Interviewer: One lysine stands out on the target, an octopus death domain-containing protein: it projects from a helix and meets two acidic side chains of our starting nanobody.

The target reads: MAQVECSKLNEELLEKVSKKIGNRWQQIGRELELKQAQLEVFKKDFPNDHIKHAHLMLLKWFTTCDPAKRTLKTLRDALEDAECTEAVACLPSEAK

The nanobody starts as: QVQLQESGGGLVQPGGSLRLSCAASGFIENIDDQRWYRQAPGEEREFVAFIFIPFGVTNYADSVKGRFTISRDNGKNTLYLQMNSLKPEDTAVYFCVAEDRDGELSWGQGTQVTVSS

Predicted structure:
């Protein structure tokens, strides 16, 4: 369990990240293992509001993912795979 | 296996208020978020409000923002919708919805809200 990463991974960070995702929010949601049907519900409920889409998608992932995957690394990997460099820049550095 | 029961609907004059309740029972430990939808006769179902249970983060349709408030009493597993400044266009059947971690939706049977002068 990544308890230290969970304290840095929080709602405030997800809100910051959501503002940098843009129209790639569905791709990132699928990388975070959300089902396409869940993503379509957000799209239907909030037409043309990509920031709200991204925010709700990230919150859905955060609340429903396996606790072992609720980590900064998981989020970073998904953002990097989607080439969301501005969003990756929002993430805190992991201590080495 | 979540059962949802709405209550609190009724007839109200424009400008009035109602508070809807939705009691959840059954297998409730897996519920991650809840929503209110509404459907007027002959229309498609419309999103009204959303709440994430762990954080209490809320979101609203533009048509109700500032007038409606979603909330949840986690100790009673009861979802609420406080509806203020009601308008005839708010007339609809209101449905409580819960989504579990698997993405499965559970729906209540609905409660009628009628706003008429």
């Amino acid at each position: 369990m990544a308890q230290v990463e969970c304290s840095k991974l929080n709602e405030e960070l997800l809100e910051k990240v959501s503002k940098k995702i843009g129209n790639r929010w569905q791709q990132i949601g699928r990388e975070l293992e959300l089902k396409q049907a869940q993503l379509e519900v957000f799209k239907k409920d909030f037409p043309n509001d990509h920031i709200k889409h991204a925010h709700l998608m990230l919150l859905k992932w955060f609340t429903t993912c396996d606790p072992a995957k609720r980590t900064l690394k998981t989020l970073r990997d998904a953002l990097e795979d989607a080439e969301c460099t501005e969003a990756v820049a929002c993430l805190p550095s992991e201590a080495k | 296996q979540v059962q949802l029961q709405e209550s609190g609907g009724g007839l109200v004059q424009p400008g009035g208020s109602l508070r809807l309740s939705c009691a959840a029972s059954g297998f409730i430990e897996n519920i991650d978020d809840q929503r209110w939808y509404r459907q007027a006769p002959g229309e498609e179902r419309e999103f009204v409000a959303f709440i994430f249970i762990p954080f209490g983060v809320t979101n609203y349709a533009d048509s109700v923002k500032g007038r409606f408030t979603i909330s949840r009493d986690n100790g009673k597993n009861t979802l609420y919708l406080q509806m203020n400044s009601l308008k005839p266009e708010d007339t609809a059947v209101y449905f409580c919805v819960a989504e579990d971690r698997d993405g499965e939706l559970s729906w209540g049977q609905g409660t009628q809200v009628t706003v008429s002068s």

Designer: That is target K60, paired with binder D33 in CDR1 and E99 in CDR3, numbering sequentially along each chain. Nearby, CDR2 covers target L56, L59 and T63. All structures and binding effects here come from computation, not measurement.

Interviewer: The first step is F50V/N59L, both in CDR2. What happens?

Designer: Predicted binding is much stronger, so this becomes the current lead. Valine gives up phenylalanine's packing on target F42 and only grazes L56. But leucine reaches target K52, H55, L56 and L59, where asparagine met only L56, and binder D62 gains a salt bridge to K52. The wider hydrophobic contact plausibly helps, though neither change is isolated.

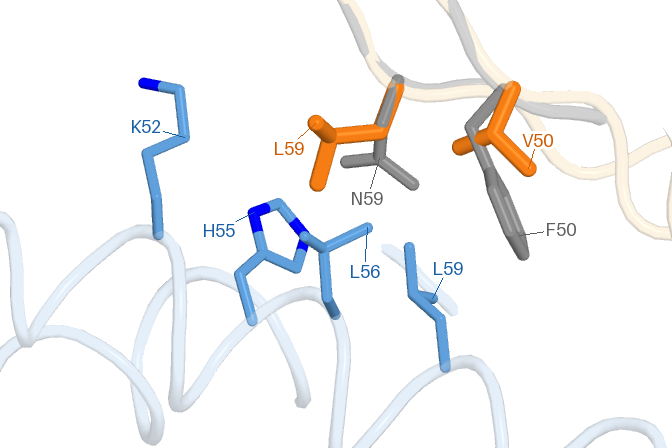
Binder F50V/N59L beside target K52, H55, L56 and L59, with old side chains gray, new ones orange and target residues blue. Each close-up shows one of several predicted models, with close polar atoms joined by dashes; the discussion ignores those that don't recur across predictions.

Interviewer: What about F55H/G103S, in CDR2 and CDR3?

Designer: The modelled interface deteriorates sharply. Binder F55 lay against target T63 and R70, while the more polar histidine hardly reaches T63. Serine merely brushes target K35 and Q38, and binder R35 loses its salt bridge to target D45. The current lead stays.

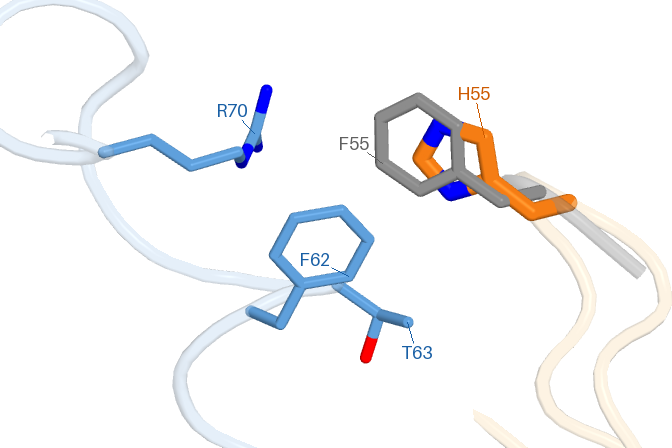
Binder F55H with target F62, T63 and R70.

Interviewer: And F55V/G103D at the same positions?

Designer: Predicted affinity falls steeply here too. The short valine keeps target T63 but loses R70. Aspartate adds little contact, and neighbouring binder D102 loses its salt bridge to target K35. Neither change is kept.

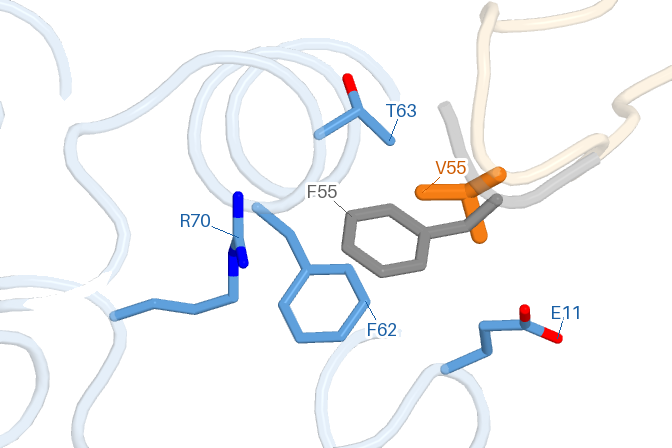
Binder F55V with target E11, F62, T63 and R70.

Interviewer: How does L59K/G103F fare?

Designer: It is predicted to bind far more weakly and is dropped. The new lysine hydrogen-bonds to target H55 but loses leucine's packing on target K52 and L59. Phenylalanine gains target Q38, K60 and T64, yet binder D102's bridge breaks. Extra contacts need not repay what they displace.

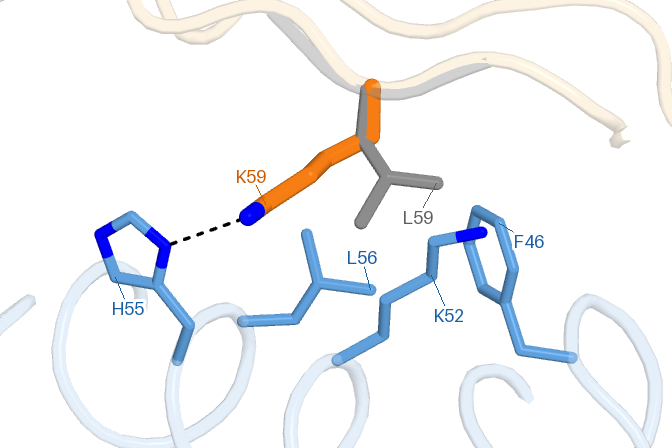
Binder L59K with target F46, K52, H55 and L56.

Interviewer: Next comes F52L/T58I/G103L.

Designer: That is predicted to impair binding greatly, so the current lead stands. Binder F52 spanned target L56, L59, K60 and T63, and leucine retains only L59. Isoleucine makes no lasting contact. Binder L103 rests on target K35 and Q38, but binder D32 and D102 both lose salt bridges.

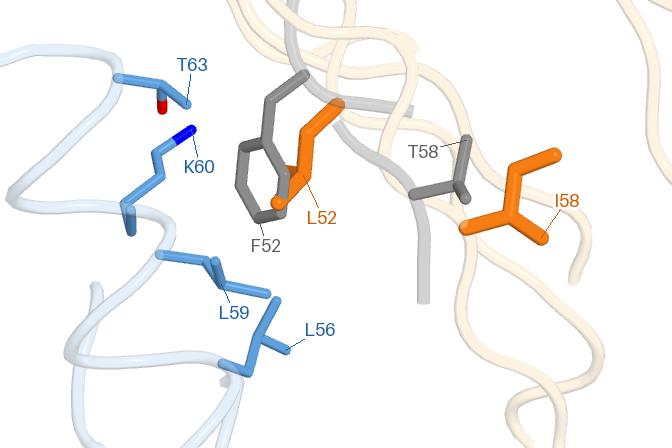
Binder F52L/T58I with target L56, L59, K60 and T63.

Interviewer: What does F55L/L59N do?

Designer: Predicted binding is about the same, and the current lead is retained. Binder L55 trades target R70 for F62 while keeping T63. Asparagine hydrogen-bonds to target K52 but gives up H55, and binder D32 and D62 lose salt bridges. A gain and a loss may be cancelling.

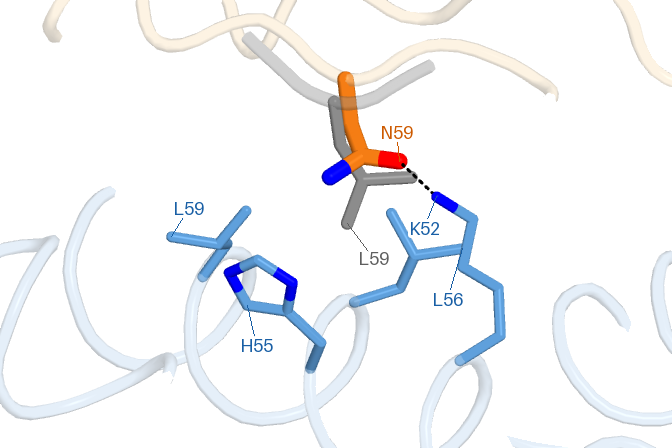
Binder L59N with target K52, H55, L56 and L59.

Interviewer: And R35N/F52M/G103Q, one change in each CDR?

Designer: Predicted binding is far weaker, and the set is discarded. The complex cannot be placed reliably, so the new contacts are unknown. The changes remove both the arginine that paired with target D45 and the ring that covered target L56 and L59.

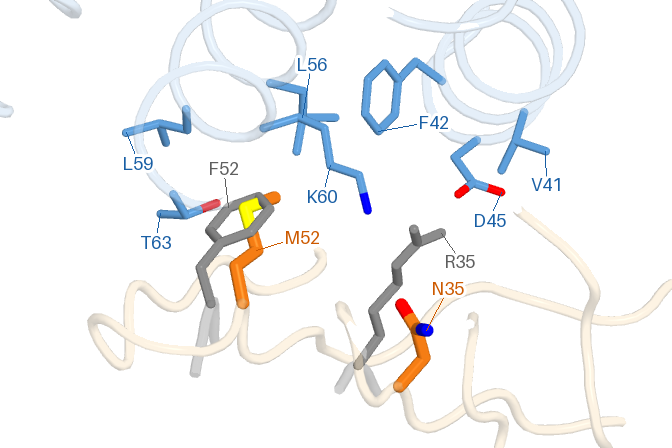
Binder R35N/F52M with target V41, F42, D45, L56, L59, K60 and T63.

Interviewer: What of D32T/D33E in CDR1?

Designer: Predicted affinity decreases, leaving the current lead in place. Glutamate preserves the salt bridge to target K60, but threonine reduces binder D32's bridge to a hydrogen bond while still touching target T64. Binder R35 also loses target D45. Weaker charge pairing is a likely cause.

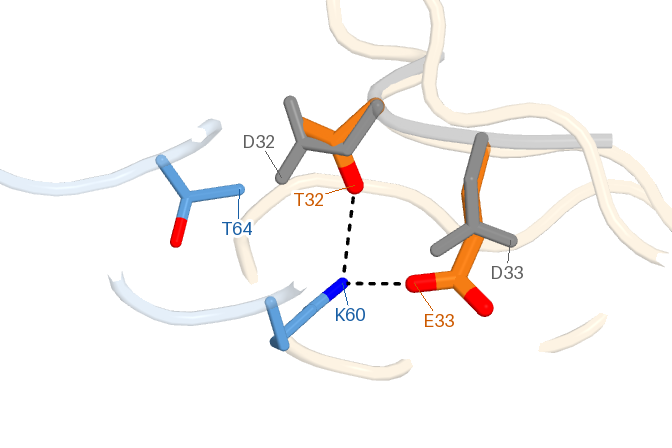
Binder D32T/D33E with target K60 and T64.

Interviewer: Then N30S/F55L?

Designer: The modelled interface improves, and this is now the current lead. Binder position 30, in CDR1, makes no stable contact either way. Leucine again exchanges target R70 for F62 and holds T63, suggesting that a branched hydrophobic side chain fits there. Binder D33, R35 and E99 gain packing while other contacts slip, and an indirect effect of serine remains possible.

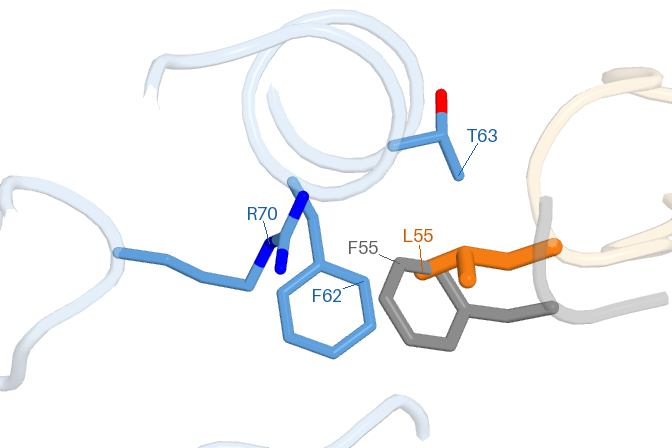
Binder F55L with target F62, T63 and R70.

Interviewer: Where does R35N/E99T take us?

Designer: To much weaker predicted binding, so neither carries forward. Asparagine scarcely reaches target D45, which arginine bridged. Threonine loses glutamate's bridge to target K60 and its packing on V41. Both replacements are shorter and neutral, and two charge pairs disappear together.

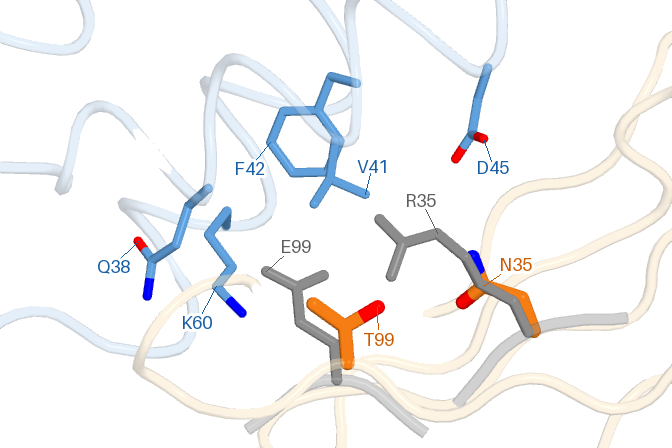
Binder R35N/E99T with target Q38, V41, F42, D45 and K60.

Interviewer: How about D32W/L55T?

Designer: Predicted affinity drops substantially, and both are set aside. Tryptophan leans on target T64 but cannot pair with K60's charge. Threonine keeps target T63 and loses F62. Binder R35 also leaves target D45 and sits near K60, where like charges may repel.

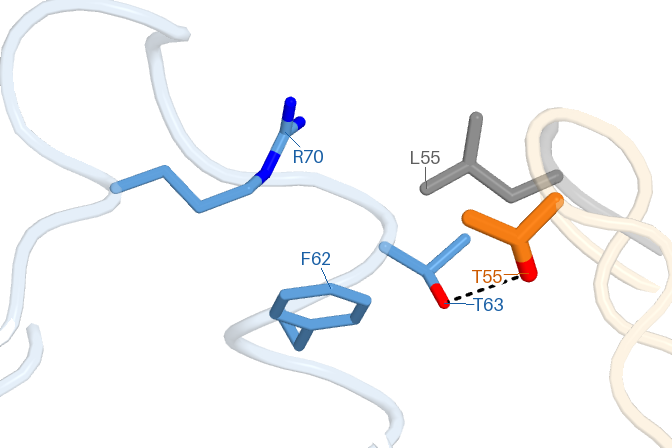
Binder L55T with target F62, T63 and R70.

Interviewer: And D32T/F52L?

Designer: This pair is predicted to bind more weakly than the current lead, which stays. Threonine again offers target K60 a hydrogen bond in place of a salt bridge. Leucine holds target L59, K60 and T63 but misses L56, perhaps because it lacks the ring's breadth.

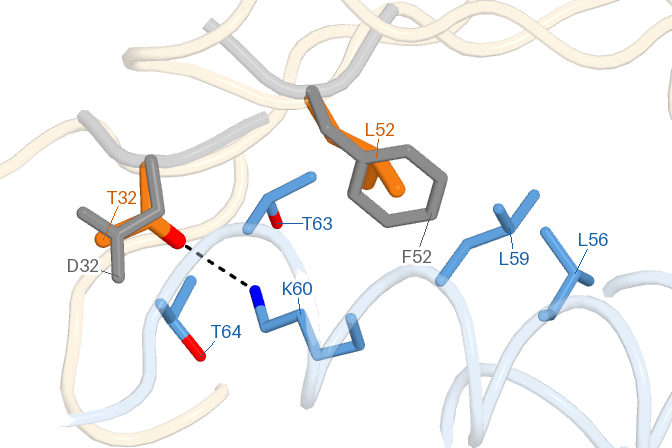
Binder D32T/F52L with target L56, L59, K60, T63 and T64.

Interviewer: What comes of L55Y/E99D?

Designer: The modelled interface deteriorates markedly, and we keep neither. Tyrosine touches target T63 and hydrogen-bonds to R70, but abandons F62. Aspartate, one carbon shorter than glutamate, still bridges target K60 yet loses V41. Keeping the charge may not be enough.

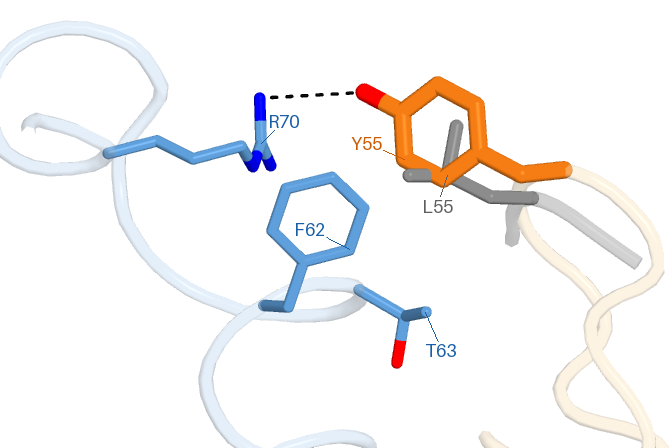
Binder L55Y with target F62, T63 and R70.

Interviewer: Now R35K/D102Y.

Designer: Predicted binding is weaker, so the current lead holds. Lysine keeps the bridge to target D45 without arginine's packing. Tyrosine replaces the salt bridge to target K35 with a backbone hydrogen bond, and binder R101 loses its backbone bond to target Q38. Either change could be responsible.

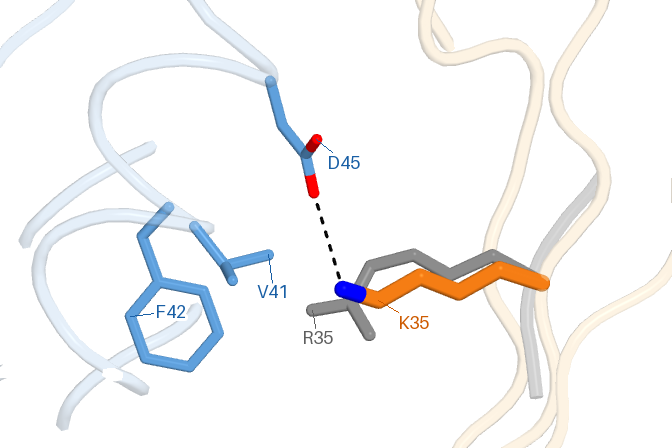
Binder R35K with target V41, F42 and D45.

Interviewer: What happens with D32E/P54G/L59F?

Designer: Predicted affinity increases, and all three enter the current lead. The longer glutamate keeps the bridge to target K60, adding a hydrogen bond to Q38 and packing on T64. Phenylalanine retains leucine's contacts with target F46, H55, L56 and L59 and adds K52. Glycine in CDR2, like proline, only skims target T63. Greater reach at binder positions 32 and 59 may outweigh packing lost elsewhere, but the credit cannot be divided.

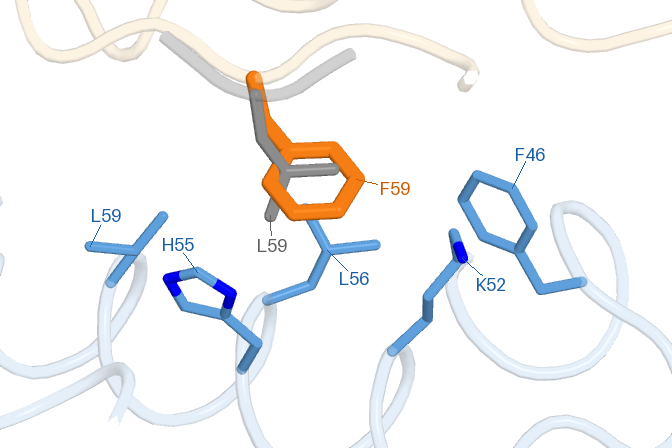
Binder L59F with target F46, K52, H55, L56 and L59.

Interviewer: And D33Q/L55V/L105N?

Designer: Those are predicted to impair binding severely and are not adopted. Neutral glutamine forfeits the bridge to target K60, valine loses target F62 and T63, and polar asparagine in CDR3 nearly leaves target V41, which leucine covered. Binder R35's bridge to target D45 goes too.

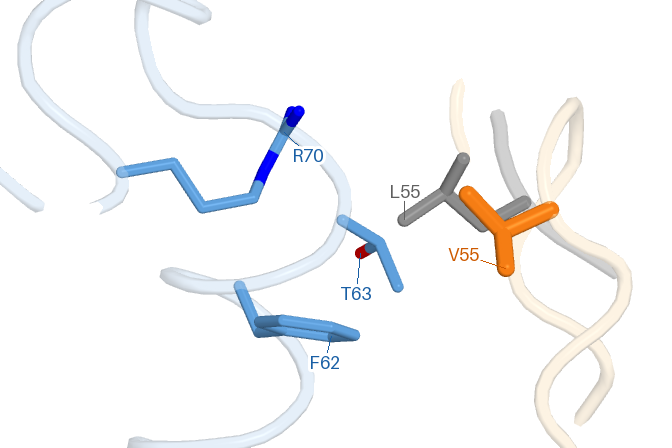
Binder L55V with target F62, T63 and R70.

Interviewer: What about F52Y/V57R/D102F?

Designer: Predicted binding is much weaker, so the current lead remains. The pose shifts, and tyrosine keeps target L56, L59 and K60 but loses T63. Arginine in CDR2 bridges target E11 at the cost of valine's packing on target L59 and T63. Binder E32, R35 and position 102 all lose salt bridges, with F102 holding target K35 only by a backbone hydrogen bond.

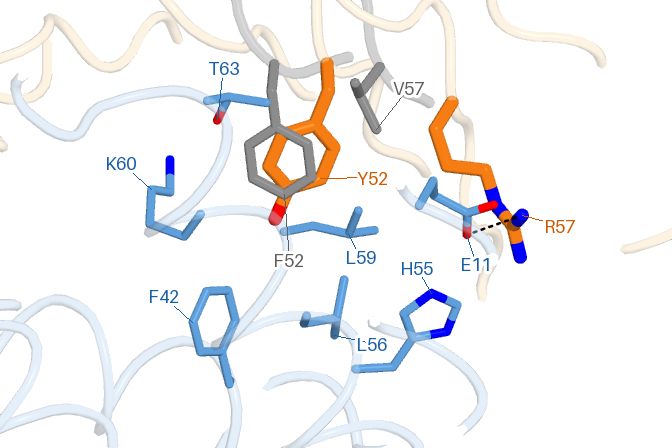
Binder F52Y/V57R with target E11, F42, H55, L56, L59, K60 and T63.

Interviewer: Which design is best overall?

Designer: The one carrying N30S/D32E/F50V/P54G/F55L/N59F. It is predicted to bind far more tightly than the starting nanobody, with a confidently modelled interface.

Its sequence is: QVQLQESGGGLVQPGGSLRLSCAASGFIESIEDQRWYRQAPGEEREFVAVIFIGLGVTFYADSVKGRFTISRDNGKNTLYLQMNSLKPEDTAVYFCVAEDRDGELSWGQGTQVTVSS

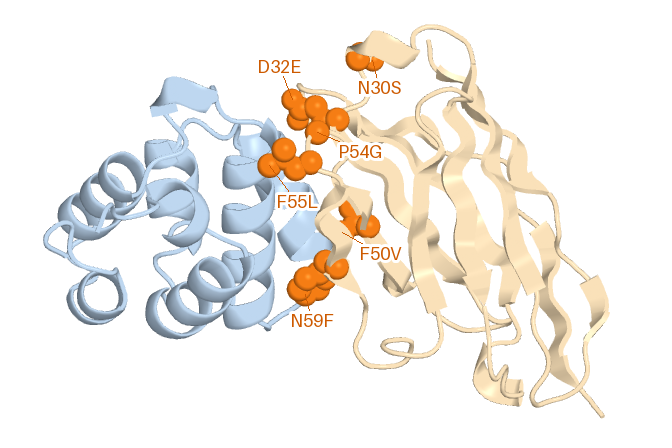
The final complex, with the target pale blue, the binder pale orange and side chains that differ from the start as orange spheres.

Interviewer: So what does this target want from a binder?

Designer: The predictions favor hydrophobic packing flanked by matched charges, though changes always came in groups, so individual preferences are inferences. In CDR2, they favor binder F52 across target L56, L59, K60 and T63, with binder V57 alongside, binder L55 against target F62 and T63, and a large hydrophobe, best represented by phenylalanine, at binder position 59.

For charge, they favor binder E32, D33 and E99 around target K60, binder R35 with framework Y37 at target D45, binder D102 at target K35, and binder D62 at target K52. Binder F47 and L105 add packing on target F46 and V41, respectively.

They argue against neutralizing those charged partners, replacing the ring at binder position 52, or putting small or polar side chains at binder position 55. They also favor leaving binder G103 alone, since every design that replaces it has much weaker predicted binding.